An arginine gave this site its character: a positive charge on a strand-built surface that also offered a tyrosine, a histidine and a proline-glycine loop. The target was an anti-sigma regulatory factor (Ser/Thr protein kinase) from Streptomycetaceae, and the binder was a 79-residue helical minibinder. Every structure and outcome below was computed by a structure prediction model; none has been tested at the bench.

Target sequence: MPAANSESNQPGWYLVPTSPGFRLHLCVTAAAIAAVRRQVEDALREIAHPDTIAIVQLLMTELLTNALDACGSDAPVVVVLHASTTYIDLDVHDPDSSSLPAADTGMPDEWAVSGRGLPLVEALSTPPVRAEVTSLGKQIGCRIPNPAA

Starting binder sequence: MSEEDKKLMNKLFVEFDEKNEDFKKEIKAKGLSKEEKVKEFKKFTKDFYDEQVKKGAPEKVVKKVLQHMGFVYFLELLQ

Computed backbone of the complex, before any changes:
């Protein structure tokens, strides 16, 4: 059986495989988006149809491009992919909290000053793009159906 | 960020994940409410910050590590 590739991490690219899926910490650049697309295919190759993988890659690219545009090159970004037999969840976290109202997270004062308000998740419609915003940043995500292979 | 800063970040990511696994086991054994888990997580992240700065890590690098890790794991904690 092939070993996990966690030791292939490089400066600015910290990959934690899950089964199936991953959490990836990166300093985002336009060039890194292509690398993340390859990681999506590697993670989903055995558990999703190629058409589904292409949709996930397209949505991941859109979310990462938005993060790059909002935060600039080299910003700290987290990509989380979680797959099941029914759905694939893709989430992108970036440090830009100014695009949406912040939720009160109760995070330590030295990191964050939170305002009071409700997440604007209900403003998003079908299929809903999930949004969670705090004083530390935002997480934008989506759920893609994973029909039986 | 410099290449050396990025290398240090990767080391701190690994260390944070290892400590967070221990933290999660400890918290699960206690059966805490969500509010209590948040309080414990805040202490855990502050202790991590203080420890890494004491070991000589530049504060700017430790803060960036906590930007990556704090938000992701905070959202996980609330689920």
């Amino acid at each position: 059986m092939p070993a996990a590739n966690s030791e292939s991490n490089q400066p600015g690219w910290y990959l934690v495989p899950t089964s199936p899926g991953f959490r990836l910490h990166l300093c985002v650049t336009a060039a890194a988006i292509a690398a993340v697309r390859r990681q999506v295919e590697d993670a989903l190759r055995e558990i999703a149809h190629p058409d589904t993988i292409a949709i996930v890659q397209l949505l991941m690219t859109e979310l990462l491009t938005n993060a790059l545009d909002a935060c600039g090159s080299d910003a700290p970004v987290v990509v989380v992919l979680h797959a099941s037999t029914t759905y694939i969840d893709l989430d992108v976290h970036d440090p830009d909290s100014s695009s949406l109202p912040a939720a009160d997270t109760g995070m330590p004062d030295e990191w964050a000053v939170s305002g009071r308000g409700l997440p604007l998740v209900e403003a998003l419609s079908t299929p809903p793009v999930r949004a969670e915003v705090t004083s530390l940043g935002k997480q934008i995500g989506c759920r893609i159906p994973n029909p039986a292979a | 960020m410099s290449e050396e800063d990025k290398k240090l970040m990767n080391k701190l990511f690994v260390e944070f994940d290892e400590k967070n696994e221990d933290f999660k086991k400890e918290i699960k054994a206690k059966g805490l409410s969500k509010e209590e888990k948040v309080k414990e997580f805040k202490k855990f992240t502050k202790d991590f910050y203080d420890e890494q700065v004491k070991k000589g890590a530049p504060e700017k690098v430790v803060k960036k590590v906590l930007q990556h890790m704090g938000f992701v794991y905070f959202l996980e904690l609330l689920q």

The arginine was target Arg23. In the starting model, binder Asp17 formed a salt bridge with it and a hydrogen bond to target Tyr14, while binder Tyr73 also hydrogen-bonded to Arg23. Helix 1 of the binder covered the Pro11-Gly12 loop, Tyr14 and His25. Helix 3 lay over Pro76, Val78, His93, Leu136 and Gln139. Helix 2 made no steady contact. Each mutant was compared with the parent sequence, meaning the best design so far.

## Mutant 1: positions 3, 10, 14 and 73

The mutations were Glu3→Asp/Asn10→Met/Val14→Phe/Tyr73→Met. In the parent sequence, Glu3 packed on target Pro11, the Asn10 side chain hydrogen-bonded to the backbone of Gln10 and Gly12, Val14 packed on Tyr14, and Tyr73 hydrogen-bonded to Arg23. Under this variant, interaction with the target was predicted to be disfavoured. The model gave no reliable placement for the new side chains. Methionine could not replace the side-chain hydrogen bonds of Asn10 or Tyr73, a possible cause, but the four changes could not be separated. The parent was kept.

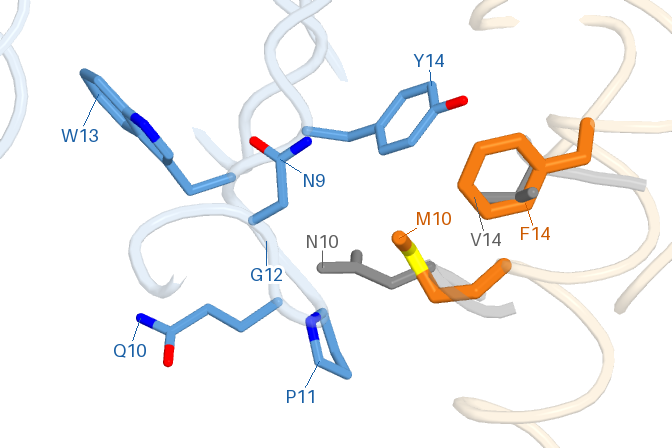
Asn10→Met and Val14→Phe on the binder, old side chains gray and new ones orange, near target residues Gln10, Pro11, Gly12 and Tyr14 in blue. The close-ups each come from a single predicted structure, whose polar contacts are dashed; the description keeps to bonds found in a majority of the models.

## Mutant 2: position 10

Asn10→Leu was made alone, at the helix 1 residue whose side chain hydrogen-bonded to the backbone of target Gln10 and Gly12. Benchmarked against the parent sequence, the variant was predicted to rank lower for binding. Leu10 had no dependable modelled position. Leucine is nonpolar and cannot make those hydrogen bonds, which probably contributed. Asn10 stayed.

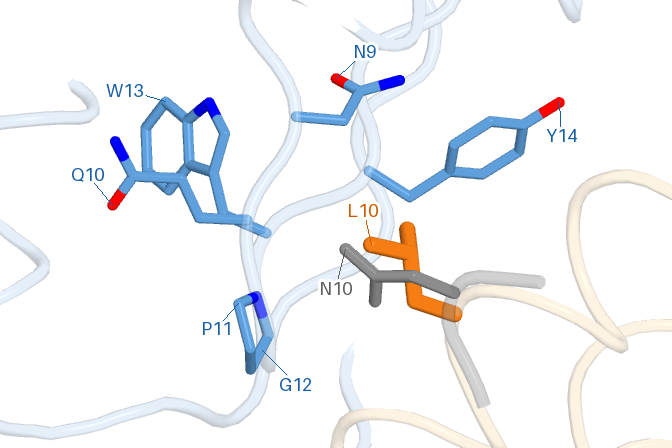
Asn10→Leu on the binder, near target residues Gln10, Pro11 and Gly12.

## Mutant 3: position 75

Leu75→Tyr changed a helix 3 residue that packed on target Gln139. Modelled in complex with the target, the variant was seemingly a much stronger binder. Tyr75 packed on His93, Glu132 and Gln139 and hydrogen-bonded to Gln139. The larger aromatic side chain with its polar hydroxyl likely suited this mixed patch better than leucine did. Nearby, Phe71 exchanged contacts with Thr134 and Gln139 for contacts with Pro76 and Val78. Tyr75 was carried forward into the new parent.

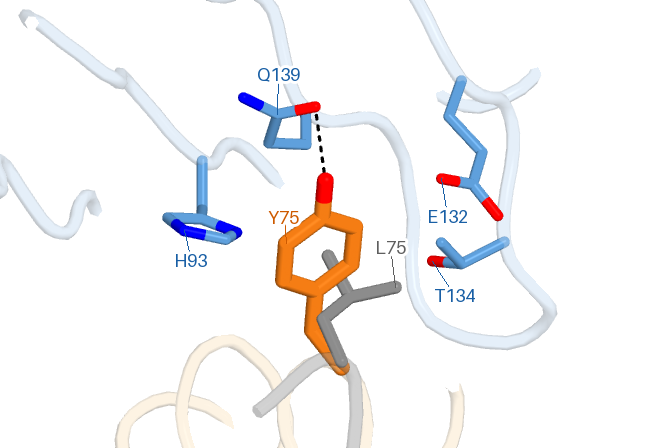
Leu75→Tyr on the binder, near target residues His93, Glu132, Thr134 and Gln139.

## Mutant 4: positions 17, 67 and 74

The mutations were Asp17→Glu/Gln67→Lys/Phe74→Glu. Asp17 held Tyr14 and Arg23, Gln67 packed on Pro76, and Phe74 packed on Leu136. For this variant, binding was expected to be stronger than the parent sequence's. Glu17 kept all of Asp17's contacts. Lys67 packed on Pro76 and Leu136 and hydrogen-bonded to the backbone of Leu136, while Glu74 hydrogen-bonded to Ser135. The added polar contacts may have helped, though no single mutation could be credited. All three were carried forward.

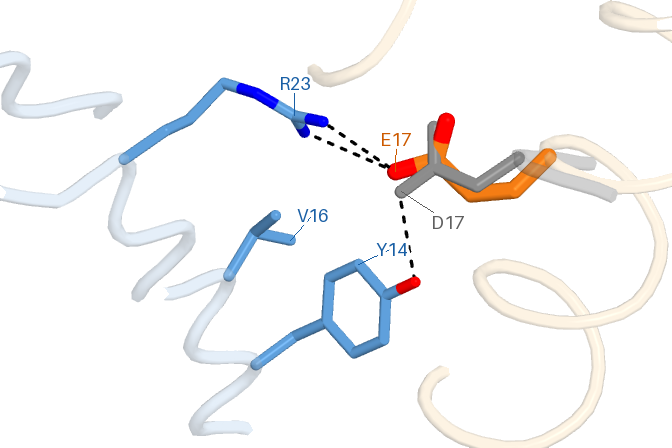
Asp17→Glu on the binder, near target residues Tyr14, Val16 and Arg23.

## Mutant 5: position 14

Val14→Lys replaced a small nonpolar residue of helix 1 that packed on target Tyr14. With this variant on the binder, predicted affinity was greatly decreased relative to the parent sequence. Lys14 still packed on Tyr14, but Phe71 lost Pro76 and Val78, and Tyr75 lost His93. A charged chain was perhaps a poorer fit than valine here; why helix 3 also lost contacts was unclear. Val14 stayed.

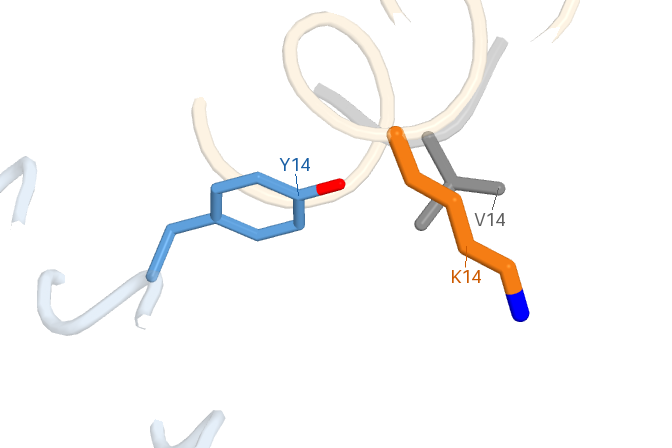
Val14→Lys on the binder, near target residue Tyr14.

## Mutant 6: position 69

Met69→Leu altered a helix 3 residue that packed on target His25. The predicted effect on binding was strongly detrimental. Leu69 made only marginal contact with His25. Elsewhere, Lys67 lost Leu136, His68 lost its hydrogen bond to His25, and Phe71 lost Asp94. Both residues are nonpolar, so shape was the likelier issue: methionine's long, unbranched chain may have suited His25 better. Met69 stayed.

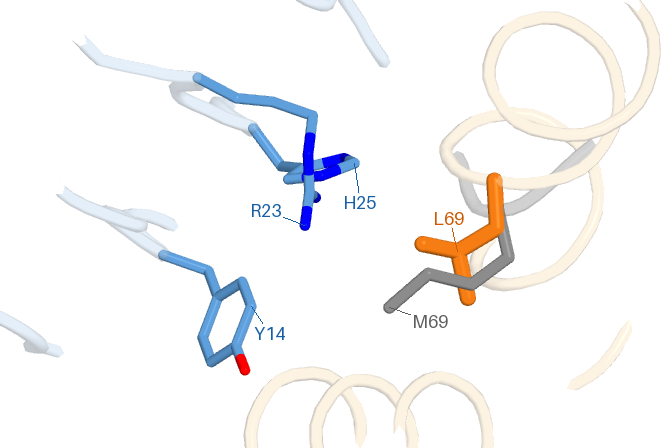
Met69→Leu on the binder, near target residues Tyr14, Arg23 and His25.

## Mutant 7: positions 14, 38 and 50

Val14→Lys returned with two helix 2 changes, as Val14→Lys/Val38→Ile/Asp50→Glu. Val14 packed on target Tyr14; Val38 and Asp50 had no steady target contact. Under this variant, interaction with the target was predicted to be strongly disfavoured. Lys14 now only grazed Tyr14, and Glu17 lost its hydrogen bond to the same residue. The helix 2 residues still made no steady contact. Lysine at position 14 had fared just as poorly alone, so it was the likely main cause. The parent was kept.

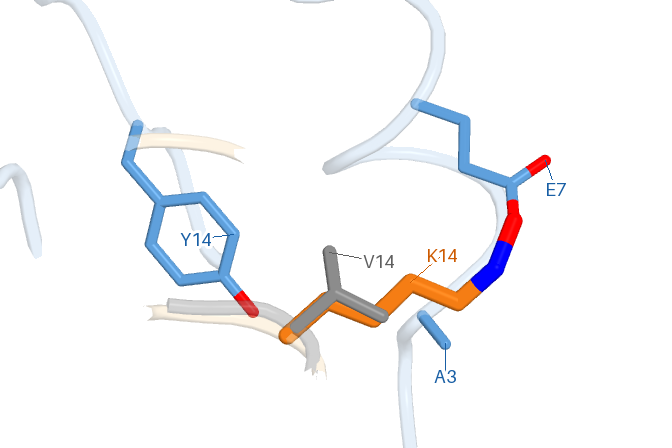
Val14→Lys on the binder, near target residues Ala3, Glu7 and Tyr14.

## Mutant 8: position 74

Glu74→Val removed the acid that hydrogen-bonded to target Ser135. Benchmarked against the parent sequence, the variant was predicted to rank far lower for binding. Val74 packed on Leu136 instead, while Lys67 lost Leu136, Phe71 lost Pro76, and Tyr75 lost its hydrogen bond to Gln139. Valine cannot hydrogen-bond through its side chain, so the nonpolar contact it gained probably did not compensate. Glu74 stayed.

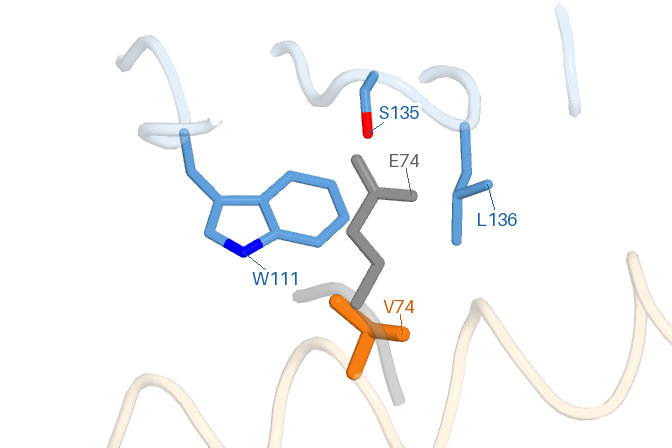
Glu74→Val on the binder, near target residues Trp111, Ser135 and Leu136.

## Mutant 9: position 13

Phe13→Leu changed the helix 1 aromatic that packed on target Tyr14 and His25. Modelled in complex with the target, the variant was seemingly a much weaker binder. Leu13 still packed on both residues, and a few contacts appeared elsewhere, but Lys64 lost a hydrogen bond to the backbone of Asp74 and Lys67 lost Pro76 and Leu136. Leucine's smaller, non-aromatic side chain may have been a poorer partner for the two target rings. Phe13 stayed.

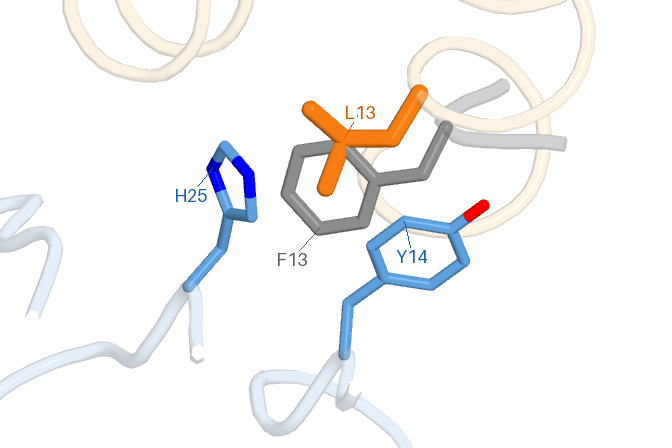
Phe13→Leu on the binder, near target residues Tyr14 and His25.

## Mutant 10: positions 6, 7, 74 and 75

The mutations were Lys6→Phe/Lys7→Val/Glu74→Val/Tyr75→Gly. Lys6 packed on target Pro11 and Gly12 and formed a salt bridge with Asp74; Lys7 packed on Pro11; Glu74 hydrogen-bonded to Ser135; Tyr75 packed on His93 and Gln139, with a hydrogen bond to the latter. Binding was expected to be much weaker than the parent sequence's. Phe6 packed on Pro11, Gly12 and Cys27, Val7 kept Pro11, and Val74 took up Leu136, but Gly75 held nothing. Glycine has no side chain with which to replace tyrosine's contacts, and Glu74→Val had already done badly alone. The parent was kept.

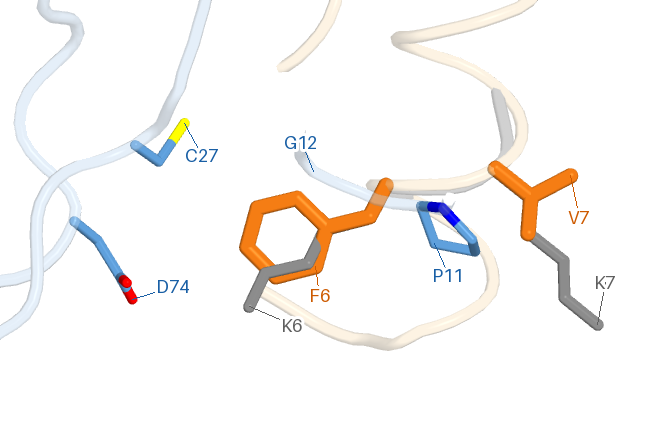
Lys6→Phe and Lys7→Val on the binder, near target residues Pro11, Gly12, Cys27 and Asp74.

## Mutant 11: positions 14, 72 and 75

The mutations were Val14→Lys/Val72→Ile/Tyr75→Val. Val14 packed on target Tyr14, Val72 on Arg23 and Val78, and Tyr75 on His93 and Gln139, where it also hydrogen-bonded. With this variant, predicted affinity was greatly decreased relative to the parent sequence. Lys14 kept Tyr14 and Ile72 added His93, but Val75 scarcely met Thr134 and Gln139. Valine's smaller, nonpolar side chain could not replace tyrosine's hydrogen bond, and Val14→Lys was harmful alone, so Ile72 could not be judged. The parent was kept.

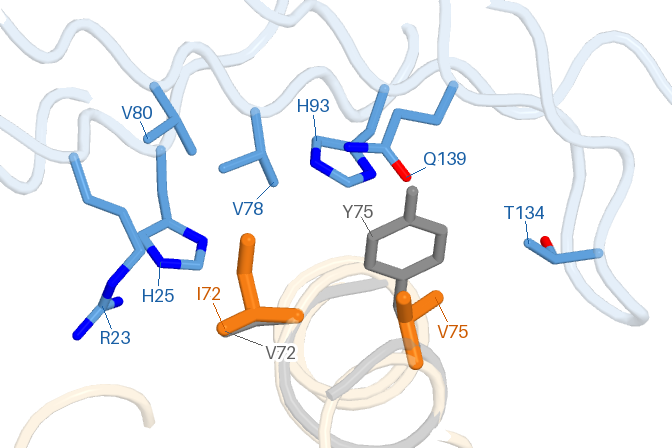
Val72→Ile and Tyr75→Val on the binder, near target residues Arg23, Val78, His93, Thr134 and Gln139.

## Mutant 12: positions 18, 63 and 73

The mutations were Glu18→Lys/Lys63→Glu/Tyr73→Phe. Glu18 and Lys63 had no steady target contact; Tyr73 hydrogen-bonded to target Arg23. The predicted effect on binding was roughly neutral. Lys18 and Glu63 remained without steady contact, and Phe73 only skimmed Arg23. The lost hydroxyl had no visible cost in this combination, which the contacts did not explain. The parent was kept.

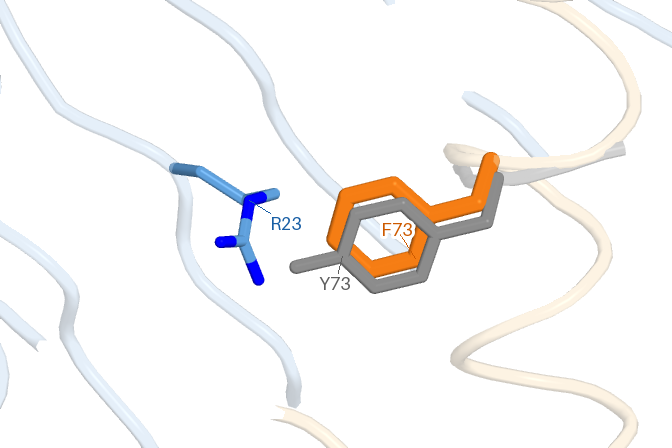
Tyr73→Phe on the binder, near target residue Arg23.

## Mutant 13: position 7

Lys7→Thr shortened a helix 1 residue that packed on target Pro11. Under this variant, interaction with the target was predicted to be essentially unaffected. Thr7 had only a faint contact with Pro11, suggesting that the lysine's packing mattered little. The parent was kept.

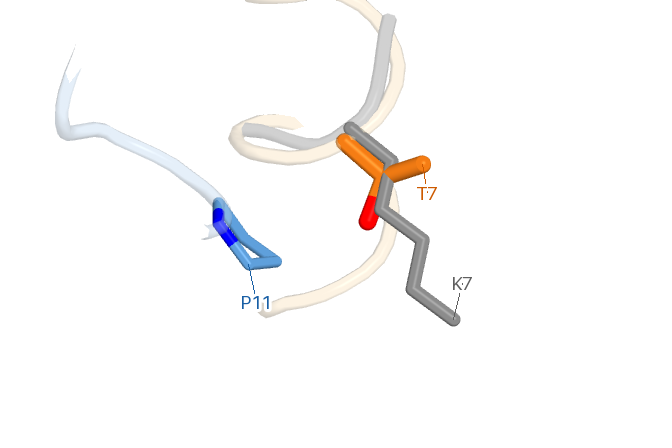
Lys7→Thr on the binder, near target residue Pro11.

## Mutant 14: positions 13, 17 and 75

The mutations were Phe13→His/Glu17→Gly/Tyr75→Arg. Phe13 packed on target Tyr14 and His25, Glu17 held Tyr14 and Arg23, and Tyr75 held His93 and Gln139. Benchmarked against the parent sequence, the variant was predicted to rank far lower for binding. None of the new residues could be placed with confidence. Glycine removed the acid that had paired with Arg23, a likely part of the loss, but the shares were inseparable. The parent was kept.

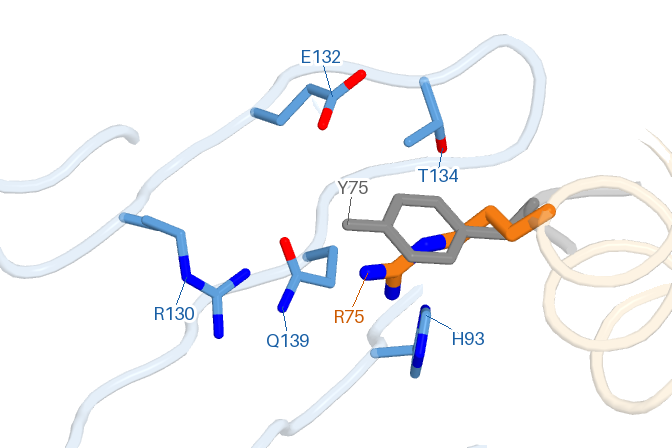
Tyr75→Arg, the variant laid onto the earlier design's pose, near target residues His93, Arg130, Glu132, Thr134 and Gln139.

## Mutant 15: positions 13, 17 and 69

The mutations were Phe13→Met/Glu17→Trp/Met69→Leu. Phe13 packed on target Tyr14 and His25, Glu17 held Tyr14 and Arg23, and Met69 packed on His25. Modelled in complex with the target, the variant was seemingly a much weaker binder. Again the model could not settle the new residues. Met69→Leu had been harmful alone, and tryptophan lacks the negative charge to pair with Arg23; both may have contributed. The parent was kept.

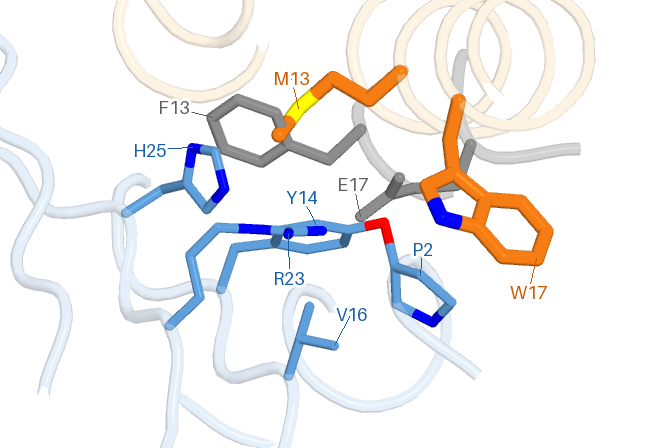
Phe13→Met and Glu17→Trp on the binder, near target residues Tyr14, Arg23 and His25.

## Mutant 16: position 73

Tyr73→Phe was now made alone, removing the hydroxyl behind the hydrogen bond to target Arg23. Binding was expected to be weaker than the parent sequence's. Phe73 had no steady target contact. Val72 lost Val78 and Tyr75 lost Gln139, although His68 and Glu74 gained contacts. The missing hydrogen bond was a plausible reason, but the same mutation had looked neutral alongside two others, so the conclusion stayed tentative. Tyr73 stayed.

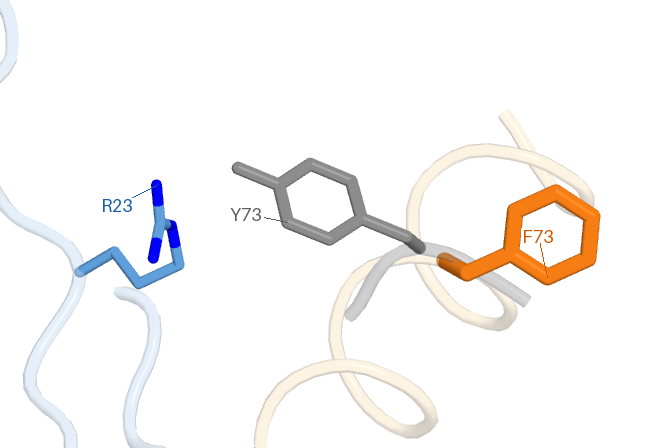
Tyr73→Phe, made alone on the binder, near target residue Arg23.

## Mutant 17: position 17

Glu17→Asn neutralised the acid that formed a salt bridge with target Arg23 and also hydrogen-bonded to and packed on Tyr14. With this variant, predicted affinity was greatly decreased relative to the parent sequence. Asn17 had no trustworthy position. Asparagine is polar but uncharged, so losing the charge pairing with Arg23 was the probable reason. Glu17 stayed.

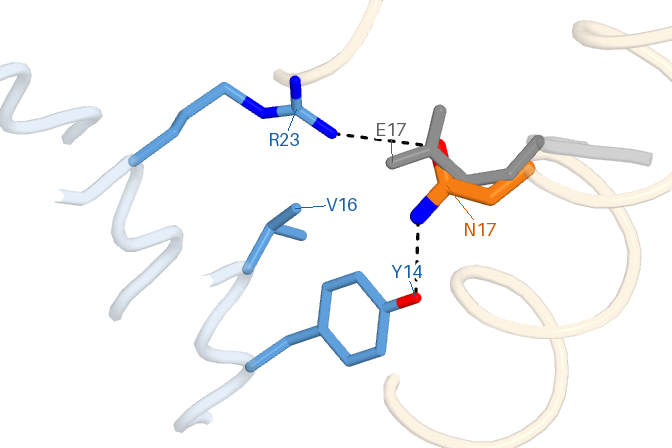
Glu17→Asn on the binder, near target residues Tyr14, Val16 and Arg23.

## Mutant 18: position 6

Lys6→Met removed a charge that formed a salt bridge with target Asp74, on a side chain that also packed on Pro11 and Gly12. The predicted effect on binding was about neutral. Met6 kept both packing contacts but not the salt bridge, suggesting that this charge pair added little. The parent was kept.

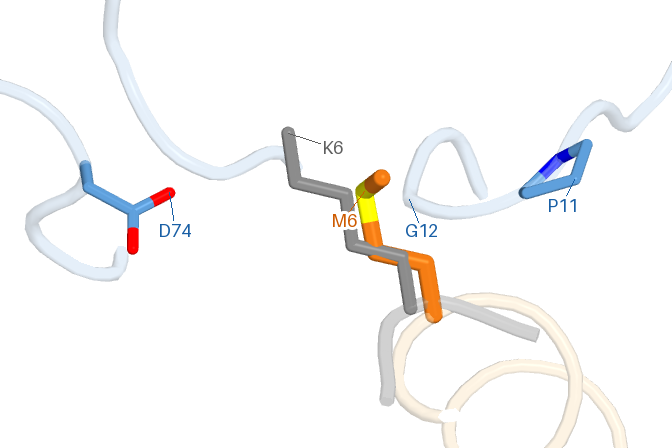
Lys6→Met on the binder, near target residues Pro11, Gly12 and Asp74.

## Mutant 19: positions 6, 13, 17 and 71

The mutations were Lys6→Arg/Phe13→Trp/Glu17→Asp/Phe71→Leu. Lys6 held target Pro11, Gly12 and Asp74; Phe13 packed on Tyr14 and His25; Glu17 held Tyr14 and Arg23; Phe71 packed on Pro76, Val78, His93, Asp94, Pro95 and Leu136, with a backbone hydrogen bond to His93. Under this variant, interaction with the target was predicted to be favoured. Arg6 and Asp17 kept their predecessors' contacts. The binder's Trp13 added target Gly12 and Trp13, while Leu71 lost only Val78. The broader aromatic surface at position 13 may have helped, but the mutations were not separated. All four were carried forward.

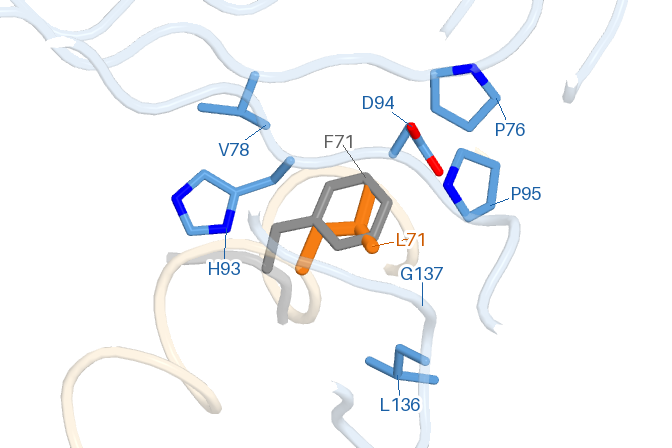
Phe71→Leu on the binder, near target residues Pro76, Val78, His93, Asp94, Pro95 and Leu136.

## The final design

This last mutant was the overall best, and was predicted to bind far better than the starting design. It differed from the start at positions 6, 13, 67, 71, 74 and 75; position 17 had returned to its original aspartate.

Final binder sequence: MSEEDRKLMNKLWVEFDEKNEDFKKEIKAKGLSKEEKVKEFKKFTKDFYDEQVKKGAPEKVVKKVLKHMGLVYEYELLQ

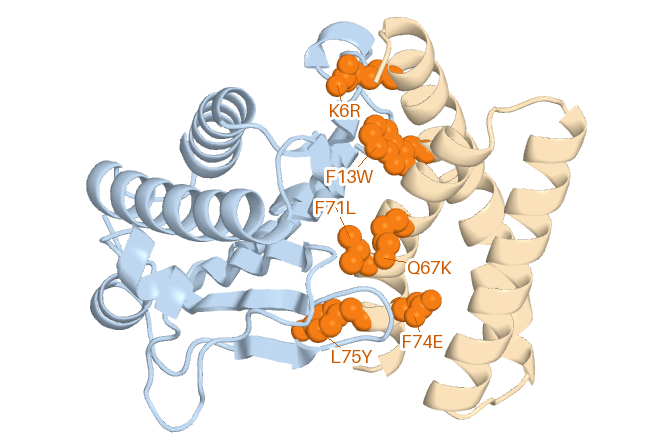
The whole final complex, target pale blue and binder pale orange, with the side chains that differ from the start as orange spheres.

## What this target wanted from a binder

The predictions favored an acid at binder position 17, facing target Arg23 and Tyr14. Aspartate and glutamate both served, whereas neutral asparagine did not. Beside it, they favored a large aromatic at 13 against Tyr14 and His25, with leucine a poor substitute; tryptophan appeared in the best design, but its own share was unknown. Valine suited 14, where lysine failed repeatedly, and methionine suited 69, where leucine failed. At 10, asparagine's hydrogen bonds to the target loop backbone were worth keeping.

On helix 3, tyrosine at 75 had the clearest support, packing and hydrogen-bonding around His93 and Gln139. Glutamate at 74, near Ser135, was favored over valine. Tyrosine at 73 was probably worth keeping, though its evidence was mixed. Lysine at 67 and leucine at 71 came only within successful combinations, so their separate value remained open. Positions 6 and 7 tolerated the single changes tried, which made them reasonable places to vary. The predictions advised against removing the charge at 17, putting lysine at 14, or trading the polar groups at 10, 74 and 75 for purely nonpolar ones.